User: Which surface of the Aliarcobacter acyltransferase does this 86-residue minibinder cover? The target sequence may be just one domain.

Target: MVIKKSNLKRLKVGIYGNNNTLEIDENCMLRDTNIIIQGKNLKVIIKNNCEIGGATIVCAGEKSSIEIDEYCLIASNIEIRNNDGHSIFENDKLINSSSNIHISNNVWICQNVKILKGVNIGSNSVIALNALVSSGKYQDNVILAGIPAKIIKRNISWSKELPK

Starting binder: GGPFTVHLSGVKLTKPSDILFAEIDLLTPNTLHVKVTIEINGTKKTFERTFDAGDDPDDEAAIEAAQAELERFQRRVEREKRRLQQ

Computed backbone of the complex, before any changes:
Amino acid sequence: MVIKKSNLKRLKVGIYGNNNTLEIDENCMLRDTNIIIQGKNLKVIIKNNCEIGGATIVCAGEKSSIEIDEYCLIASNIEIRNNDGHSIFENDKLINSSSNIHISNNVWICQNVKILKGVNIGSNSVIALNALVSSGKYQDNVILAGIPAKIIKRNISWSKELPK
Amino acid sequence: GGPFTVHLSGVKLTKPSDILFAEIDLLTPNTLHVKVTIEINGTKKTFERTFDAGDDPDDEAAIEAAQAELERFQRRVEREKRRLQQ
């Protein structure tokens, strides 16, 4: 576990199993956040200048990762999971293996969002309040909204500035 | 938020049965609580300490001293982890 210079308030970390990595890069602000890593050859990386208001991050299974790139703004009551927690079989074959999550740089995640296994979010995108994001690759500069989340706007940007 | 920046380095788990649990909390802008529990080769150790940078949030020297104590605490946890892995 490596945590570089960052502001941490009520962070809980549990790491179980073998060859698992947690890295939190510098200049992050994490509040009310639980990080659980359980299994083998797992990686959770939170790159520099991220803000998290409150999240549960679960990285479980084998040979999988959750990566959050630079300058993400993540609100509160967030859930990010690469794994369903229990096995589902069809004809005796596992059908719900862990799948990587990648949140590209400068993404704004609103309150009460859930991000499921196999999600790839493009840079500069916004995930709207209460969205449930299921497996898929979502392009840069979009707004995702709904349950399940869909692209509702394209070619957007955002800033922290209060709208006038 | 507080001016208190946390820098923790170097606790690695290398075996399937090894466990690390950490709780890291800014109790006040100048007071950090850290609890680390490791279980290595069936031996469980808990390290818990509160770091206090004093009452003046603009006292940079006190904050730096508290950060240095935190780094010493982390090195103590890592040394004990390595000792238990032998």

Advisor: It covers the target's N-terminal stretch, roughly Met1 to Asn18. The binder's first strand pairs with the target backbone from Arg10 to Ile15, and the loop before that strand follows target Met1 to Ser6. All structures and outcomes here are computed predictions, with no experimental measurement behind them. Each trial changes the best binder so far, called the reference.

User: The first trial is T5Q, in the loop where binder Thr5 rests against target Lys5 and Ser6. What happens?

Advisor: It scores about level with the start, which remains the reference. Gln5 lies against target Lys4 and Lys5, and contacts shift elsewhere. Either polar side chain seems acceptable here.

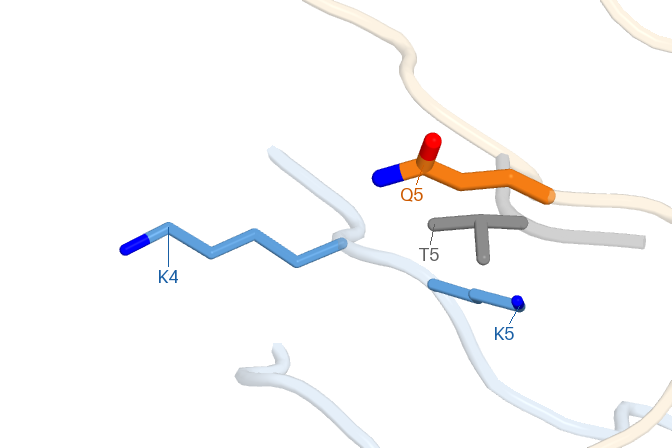
T5Q is overlaid beside target Lys4 and Lys5, with the old side chain gray, the new one orange and target residues blue. These views use one predicted model apiece and draw its polar contacts as dashes; the text counts only contacts that most of the models share.

User: What about F21I? Binder Phe21, in the first strand, leans on target Val13.

Advisor: This scores far above the reference and replaces it. Ile21 only grazes target Lys12, Val13, Gly14 and Tyr16, but binder Asp18 gains a backbone hydrogen bond with target Gly17, binder Lys12 bonds to target Thr21, and binder Ala22 meets target Met1. Beta-branched isoleucine favors strands, so it may help the whole segment settle.

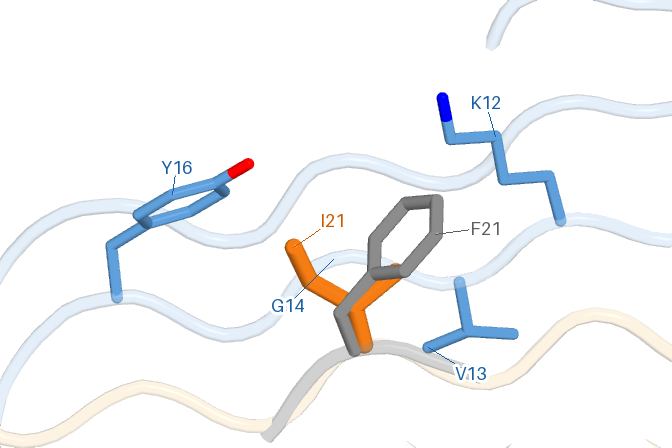
F21I is shown with target Lys12, Val13, Gly14 and Tyr16.

User: And D18V, at the loop residue that bonds to the backbone of target Gly17?

Advisor: By the score it is far inferior. Val18 keeps that bond, yet binder Lys12 loses its bond to target Thr21, as does binder Leu13 to target Asn19. Aspartate may support a loop shape that valine does not.

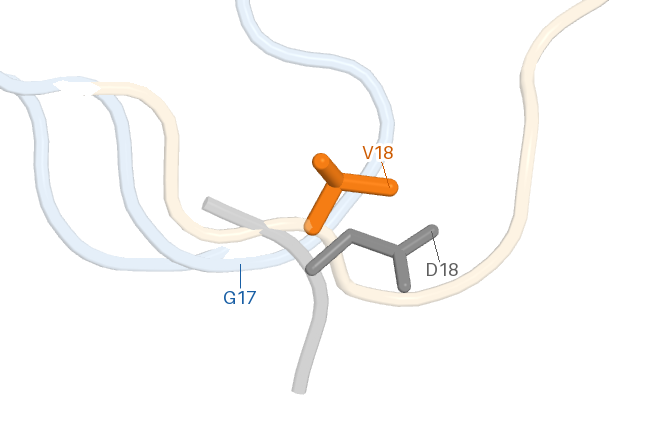
D18V appears beside target Gly17.

User: Next, L8W comes with I24D. Binder Leu8 touches target Met1 and pairs with target Ile3. Binder Ile24 sits against target Leu8 and Leu11, with backbone bonds to target Arg10 and Leu11.

Advisor: The pair scores far below the reference, and the binder cannot be placed reliably. A charge among the target's leucines could be costly, as could a bulky tryptophan in the loop, but the trial does not separate them.

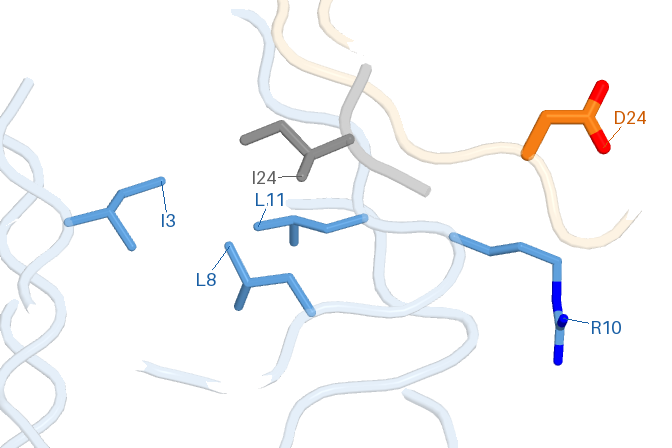
I24D is laid onto the earlier pose near target Ile3, Leu8, Arg10 and Leu11.

User: How does H7N fare? In the reference, the binder's loop residue His7 makes a backbone bond with target Ile3.

Advisor: It is far superior by the score and is carried forward. Asn7 just brushes target Met1 and Val2, and the bond from binder Lys12 to target Thr21 disappears. These contacts do not explain the gain; asparagine may simply suit the loop's conformation.

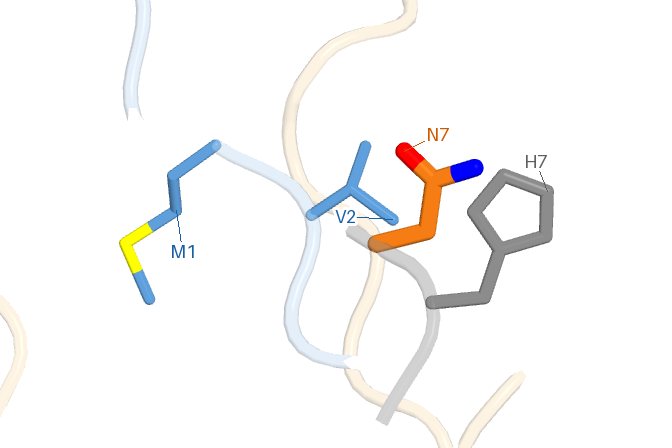
H7N is overlaid next to target Met1 and Val2.

User: Binder Lys15, also in the loop, only skims target Gly17 and Asn18. What does K15I do?

Advisor: The variant scores far below the reference, with no dependable placement on the target. So light a contact hardly accounts for that. Perhaps a branched, hydrophobic side chain distorts the loop.

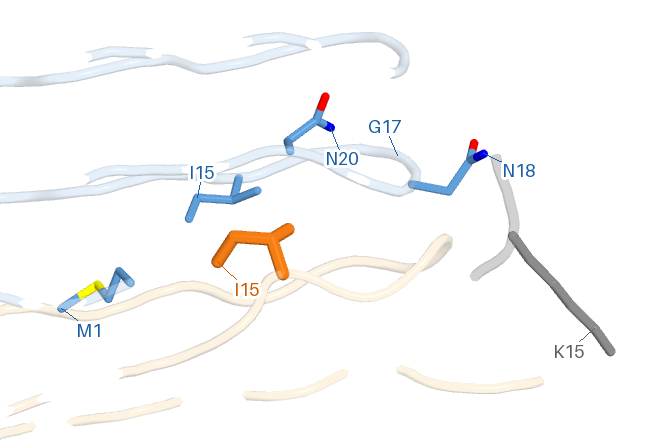
K15I is laid onto the earlier pose near target Ile15, Gly17 and Asn18.

User: What about L13Y with K15R? Binder Leu13 has a backbone bond with target Asn19, and binder Lys15 makes those same light contacts.

Advisor: Together they are far inferior by the score. Tyr13 lies against target Ile15 and Gly17 without the backbone bond, and Arg15 finds no lasting contact, although binder Ile21 gains one with target Lys12. The loop may be rearranging, through either change or both.

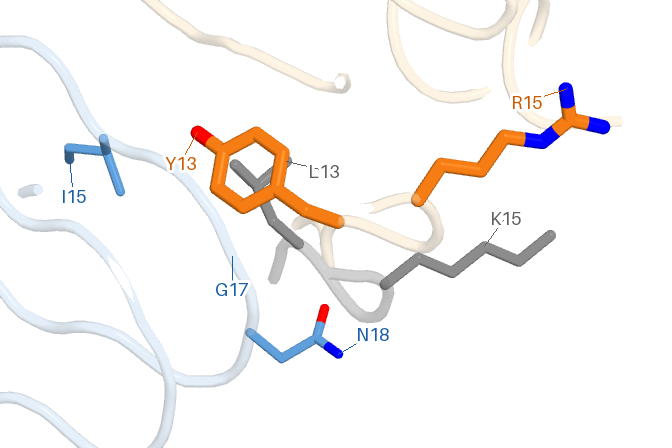
L13Y and K15R appear with target Ile15, Gly17 and Asn18.

User: And L13S alone, again starting from the backbone bond with target Asn19?

Advisor: That scores far below the reference. The backbone of Ser13 bonds to target Asn18 instead. Binder Ile21 reaches target Lys12, but binder Asp18 loses its bond with target Gly17. Leucine's size and shape plausibly keep this loop aligned.

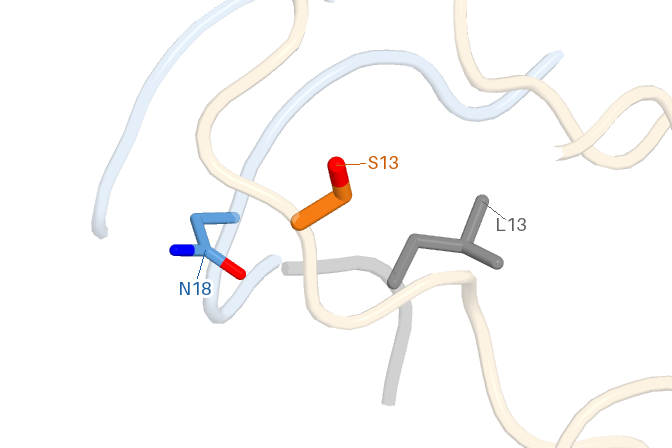
L13S is overlaid beside target Asn18.

User: In the strand, I24L comes with L26Q. Binder Ile24 touches target Leu8 and pairs with target Leu11, while binder Leu26 touches target Asn7 and pairs with target Leu8.

Advisor: This scores above the reference, and both changes are kept. The earlier contacts survive, and Leu24 also nestles against target Leu11. Gln26 adds packing against target Leu8 and a hydrogen bond to that residue's backbone, while its own backbone bonds to target Lys9. A closer hydrophobic fit and extra polar bonds may both help, though neither change is isolated.

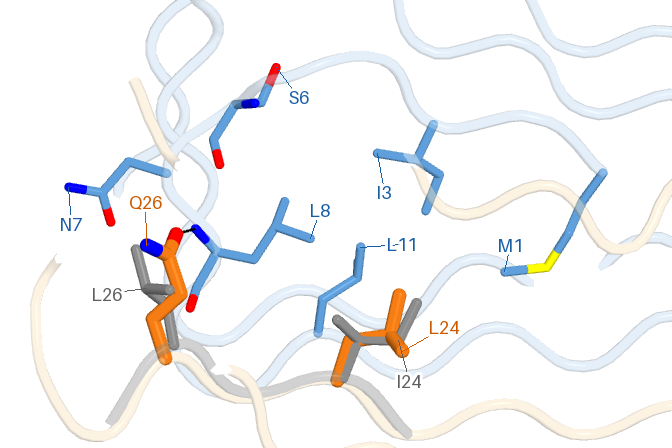
I24L and L26Q are shown with target Asn7, Leu8, Leu11 and their neighbors.

User: What of T14E, where the binder's loop threonine lightly touches target Asn18?

Advisor: The score is essentially unchanged, so the reference stands. Glu14 makes the same glancing contact, suggesting that this side chain contributes little to the interface.

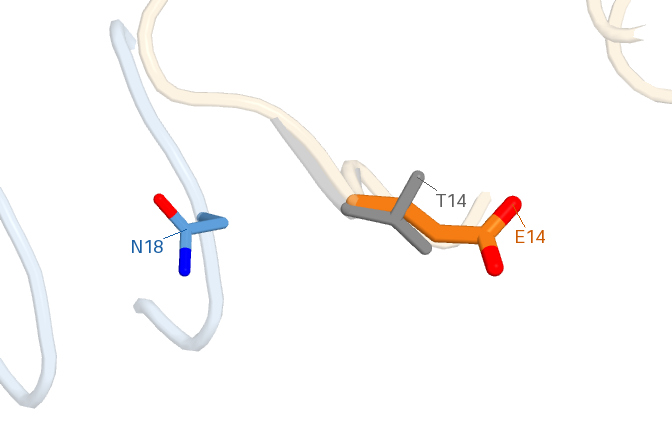
T14E appears next to target Asn18.

User: Binder Glu23, in the strand, lies against target Lys12. How does E23Q compare?

Advisor: It roughly ties with the reference and is not kept. Gln23 rests on the same lysine, so the negative charge appears dispensable when the shape is similar.

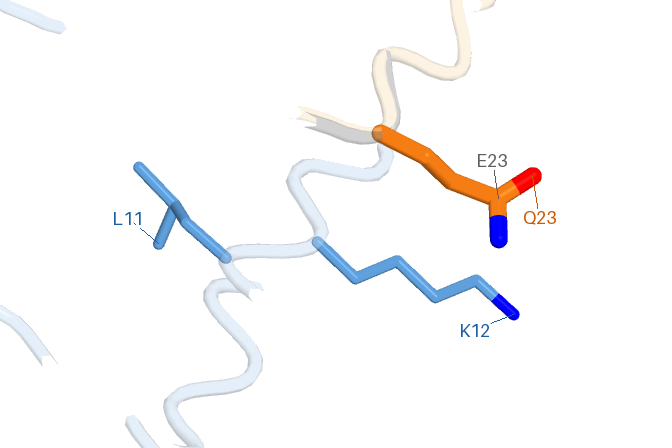
E23Q is shown with target Leu11 and Lys12.

User: And N7M, given that binder Asn7 only brushes target Met1 and Val2?

Advisor: Methionine is inferior by the score. It brushes the same residues, but binder Ser9 loses its backbone bond with target Met1. As with histidine, the larger side chain may suit the loop less well than asparagine.

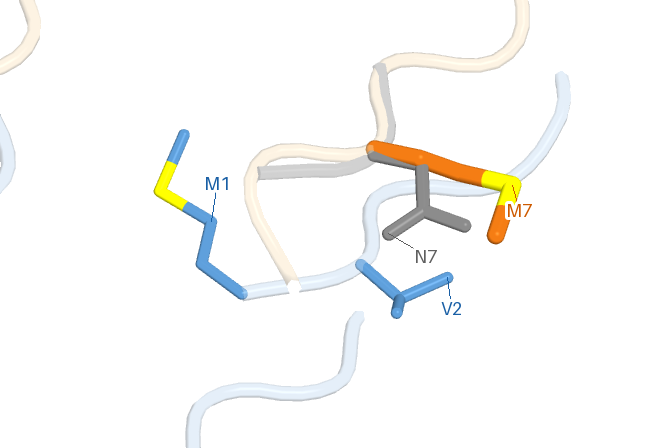
N7M appears beside target Met1 and Val2.

User: What does I19L do? Binder Ile19, in the strand, sits against target Tyr16.

Advisor: It scores on a par with the reference, which stays. Leu19 still meets target Tyr16, though binder Leu20 stops packing against target Ile15. Either aliphatic side chain seems able to cover the tyrosine.

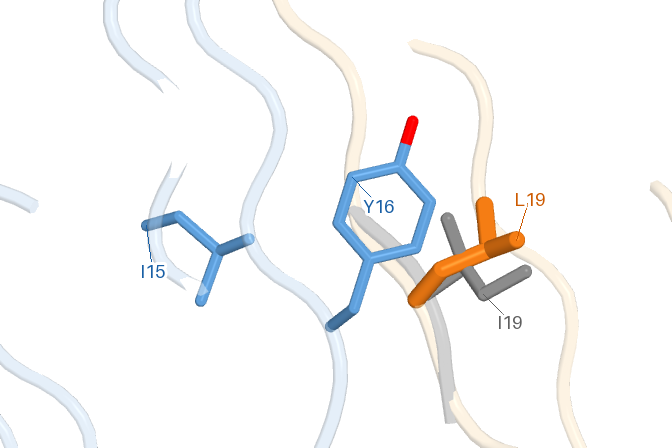
I19L is shown with target Ile15 and Tyr16.

User: Near the binder's N-terminus, G2S comes with F4W. Gly2 has a backbone bond with target Ser6, and Phe4 skims target Ile3 through Ser6.

Advisor: The score hardly moves, and neither change is kept. Trp4 takes over the bond with target Ser6, while Ser2 only grazes target Ser6 and Asn7. Other contacts shift too, so this end may have several comparable arrangements.

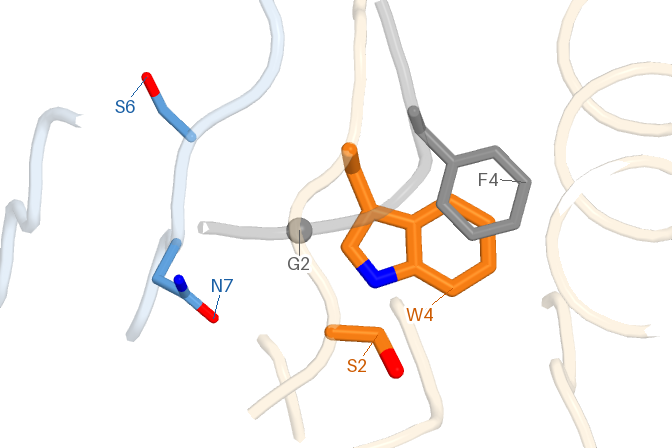
G2S and F4W appear near target Ser6 and Asn7.

User: How about L24R? Binder Leu24 fits against target Leu8 and Leu11 and pairs with the latter's backbone.

Advisor: It scores far below the reference, and no trustworthy arrangement of the complex emerges. The likely cause is a long, charged side chain on a hydrophobic patch, consistent with the trial that included aspartate here.

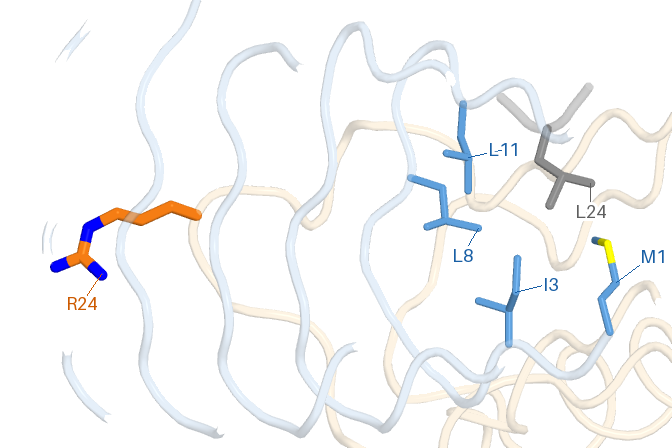
L24R is laid onto the earlier pose among target Met1, Ile3, Leu8 and Leu11.

User: And L20Y with L24F? Binder Leu20 both touches target Ile15 and pairs with its backbone, while binder Leu24 sits on the two target leucines.

Advisor: By the score, this pair is far inferior. Tyr20 keeps the backbone bond but lies against target Met1 instead. Phe24 spreads over target Met1, Ile3, Leu8 and Leu11 and adds a backbone bond with target Arg10, while binder Leu13 loses its bond with target Asn19. One or both rings may displace the binder, so added contacts need not improve a design.

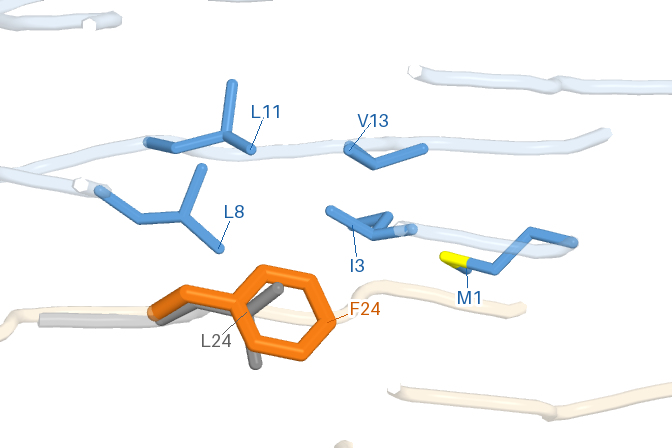
L24F is shown among target Met1, Ile3, Leu8, Leu11 and Val13.

User: What about L13Y by itself? Binder Leu13 now rests on target Ile15 as well as bonding with target Asn19.

Advisor: It scores below the reference. Tyr13 merely grazes target Gly17, Asn18 and Asn19. Binder Leu20 gains contact with target Met1, but binder Ser9 loses its backbone bond there. Given the serine result, this site seems to prefer a medium-sized aliphatic side chain.

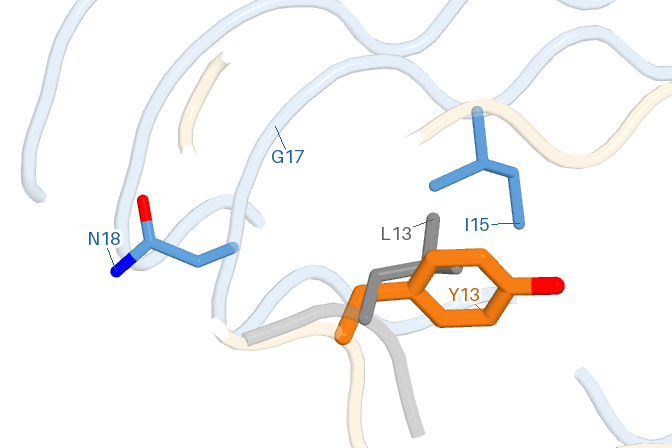
L13Y appears with target Ile15, Gly17 and Asn18.

User: Which design is best overall?

Advisor: The one carrying H7N, F21I, I24L and L26Q. It scores far above the start, and its interface is predicted with confidence.

Final binder: GGPFTVNLSGVKLTKPSDILIAELDQLTPNTLHVKVTIEINGTKKTFERTFDAGDDPDDEAAIEAAQAELERFQRRVEREKRRLQQ

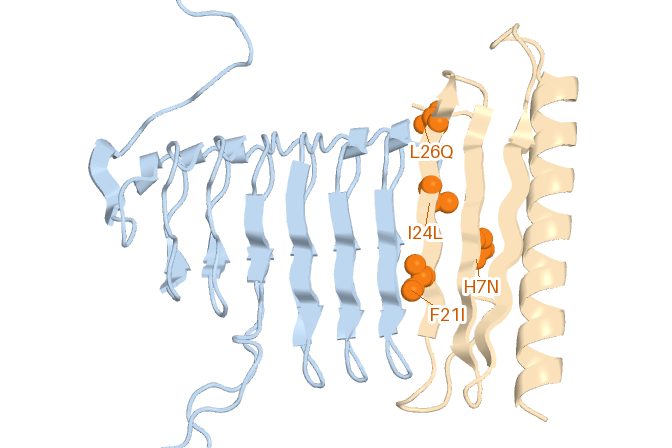
The final complex has the target in pale blue and the binder in pale orange, with side chains that differ from the start as orange spheres.

User: So what does this target want from a binder?

Advisor: The predictions favor extended backbone pairing: a binder strand along target Leu8 to Ile15, with loop segments bonding to target Met1, Ile3, Ser6, Gly17 and Asn19.

In the binder's strand, they favor isoleucine over phenylalanine at 21, and Leu24 on the target's leucines together with Gln26 bonding to its backbone. Aliphatic residues at binder positions 19 and 20 cover target Tyr16 and Ile15. In the binder's loop, they favor Asn7, Leu13, Lys15 and Asp18, probably in part for the shape these give it. Binder positions 5, 14 and 23 tolerate the polar alternatives tried.

The predictions argue against charge at binder position 24, aromatic rings at 20 and 24 together, serine or tyrosine at 13, and branched hydrophobic residues at 15 or 18.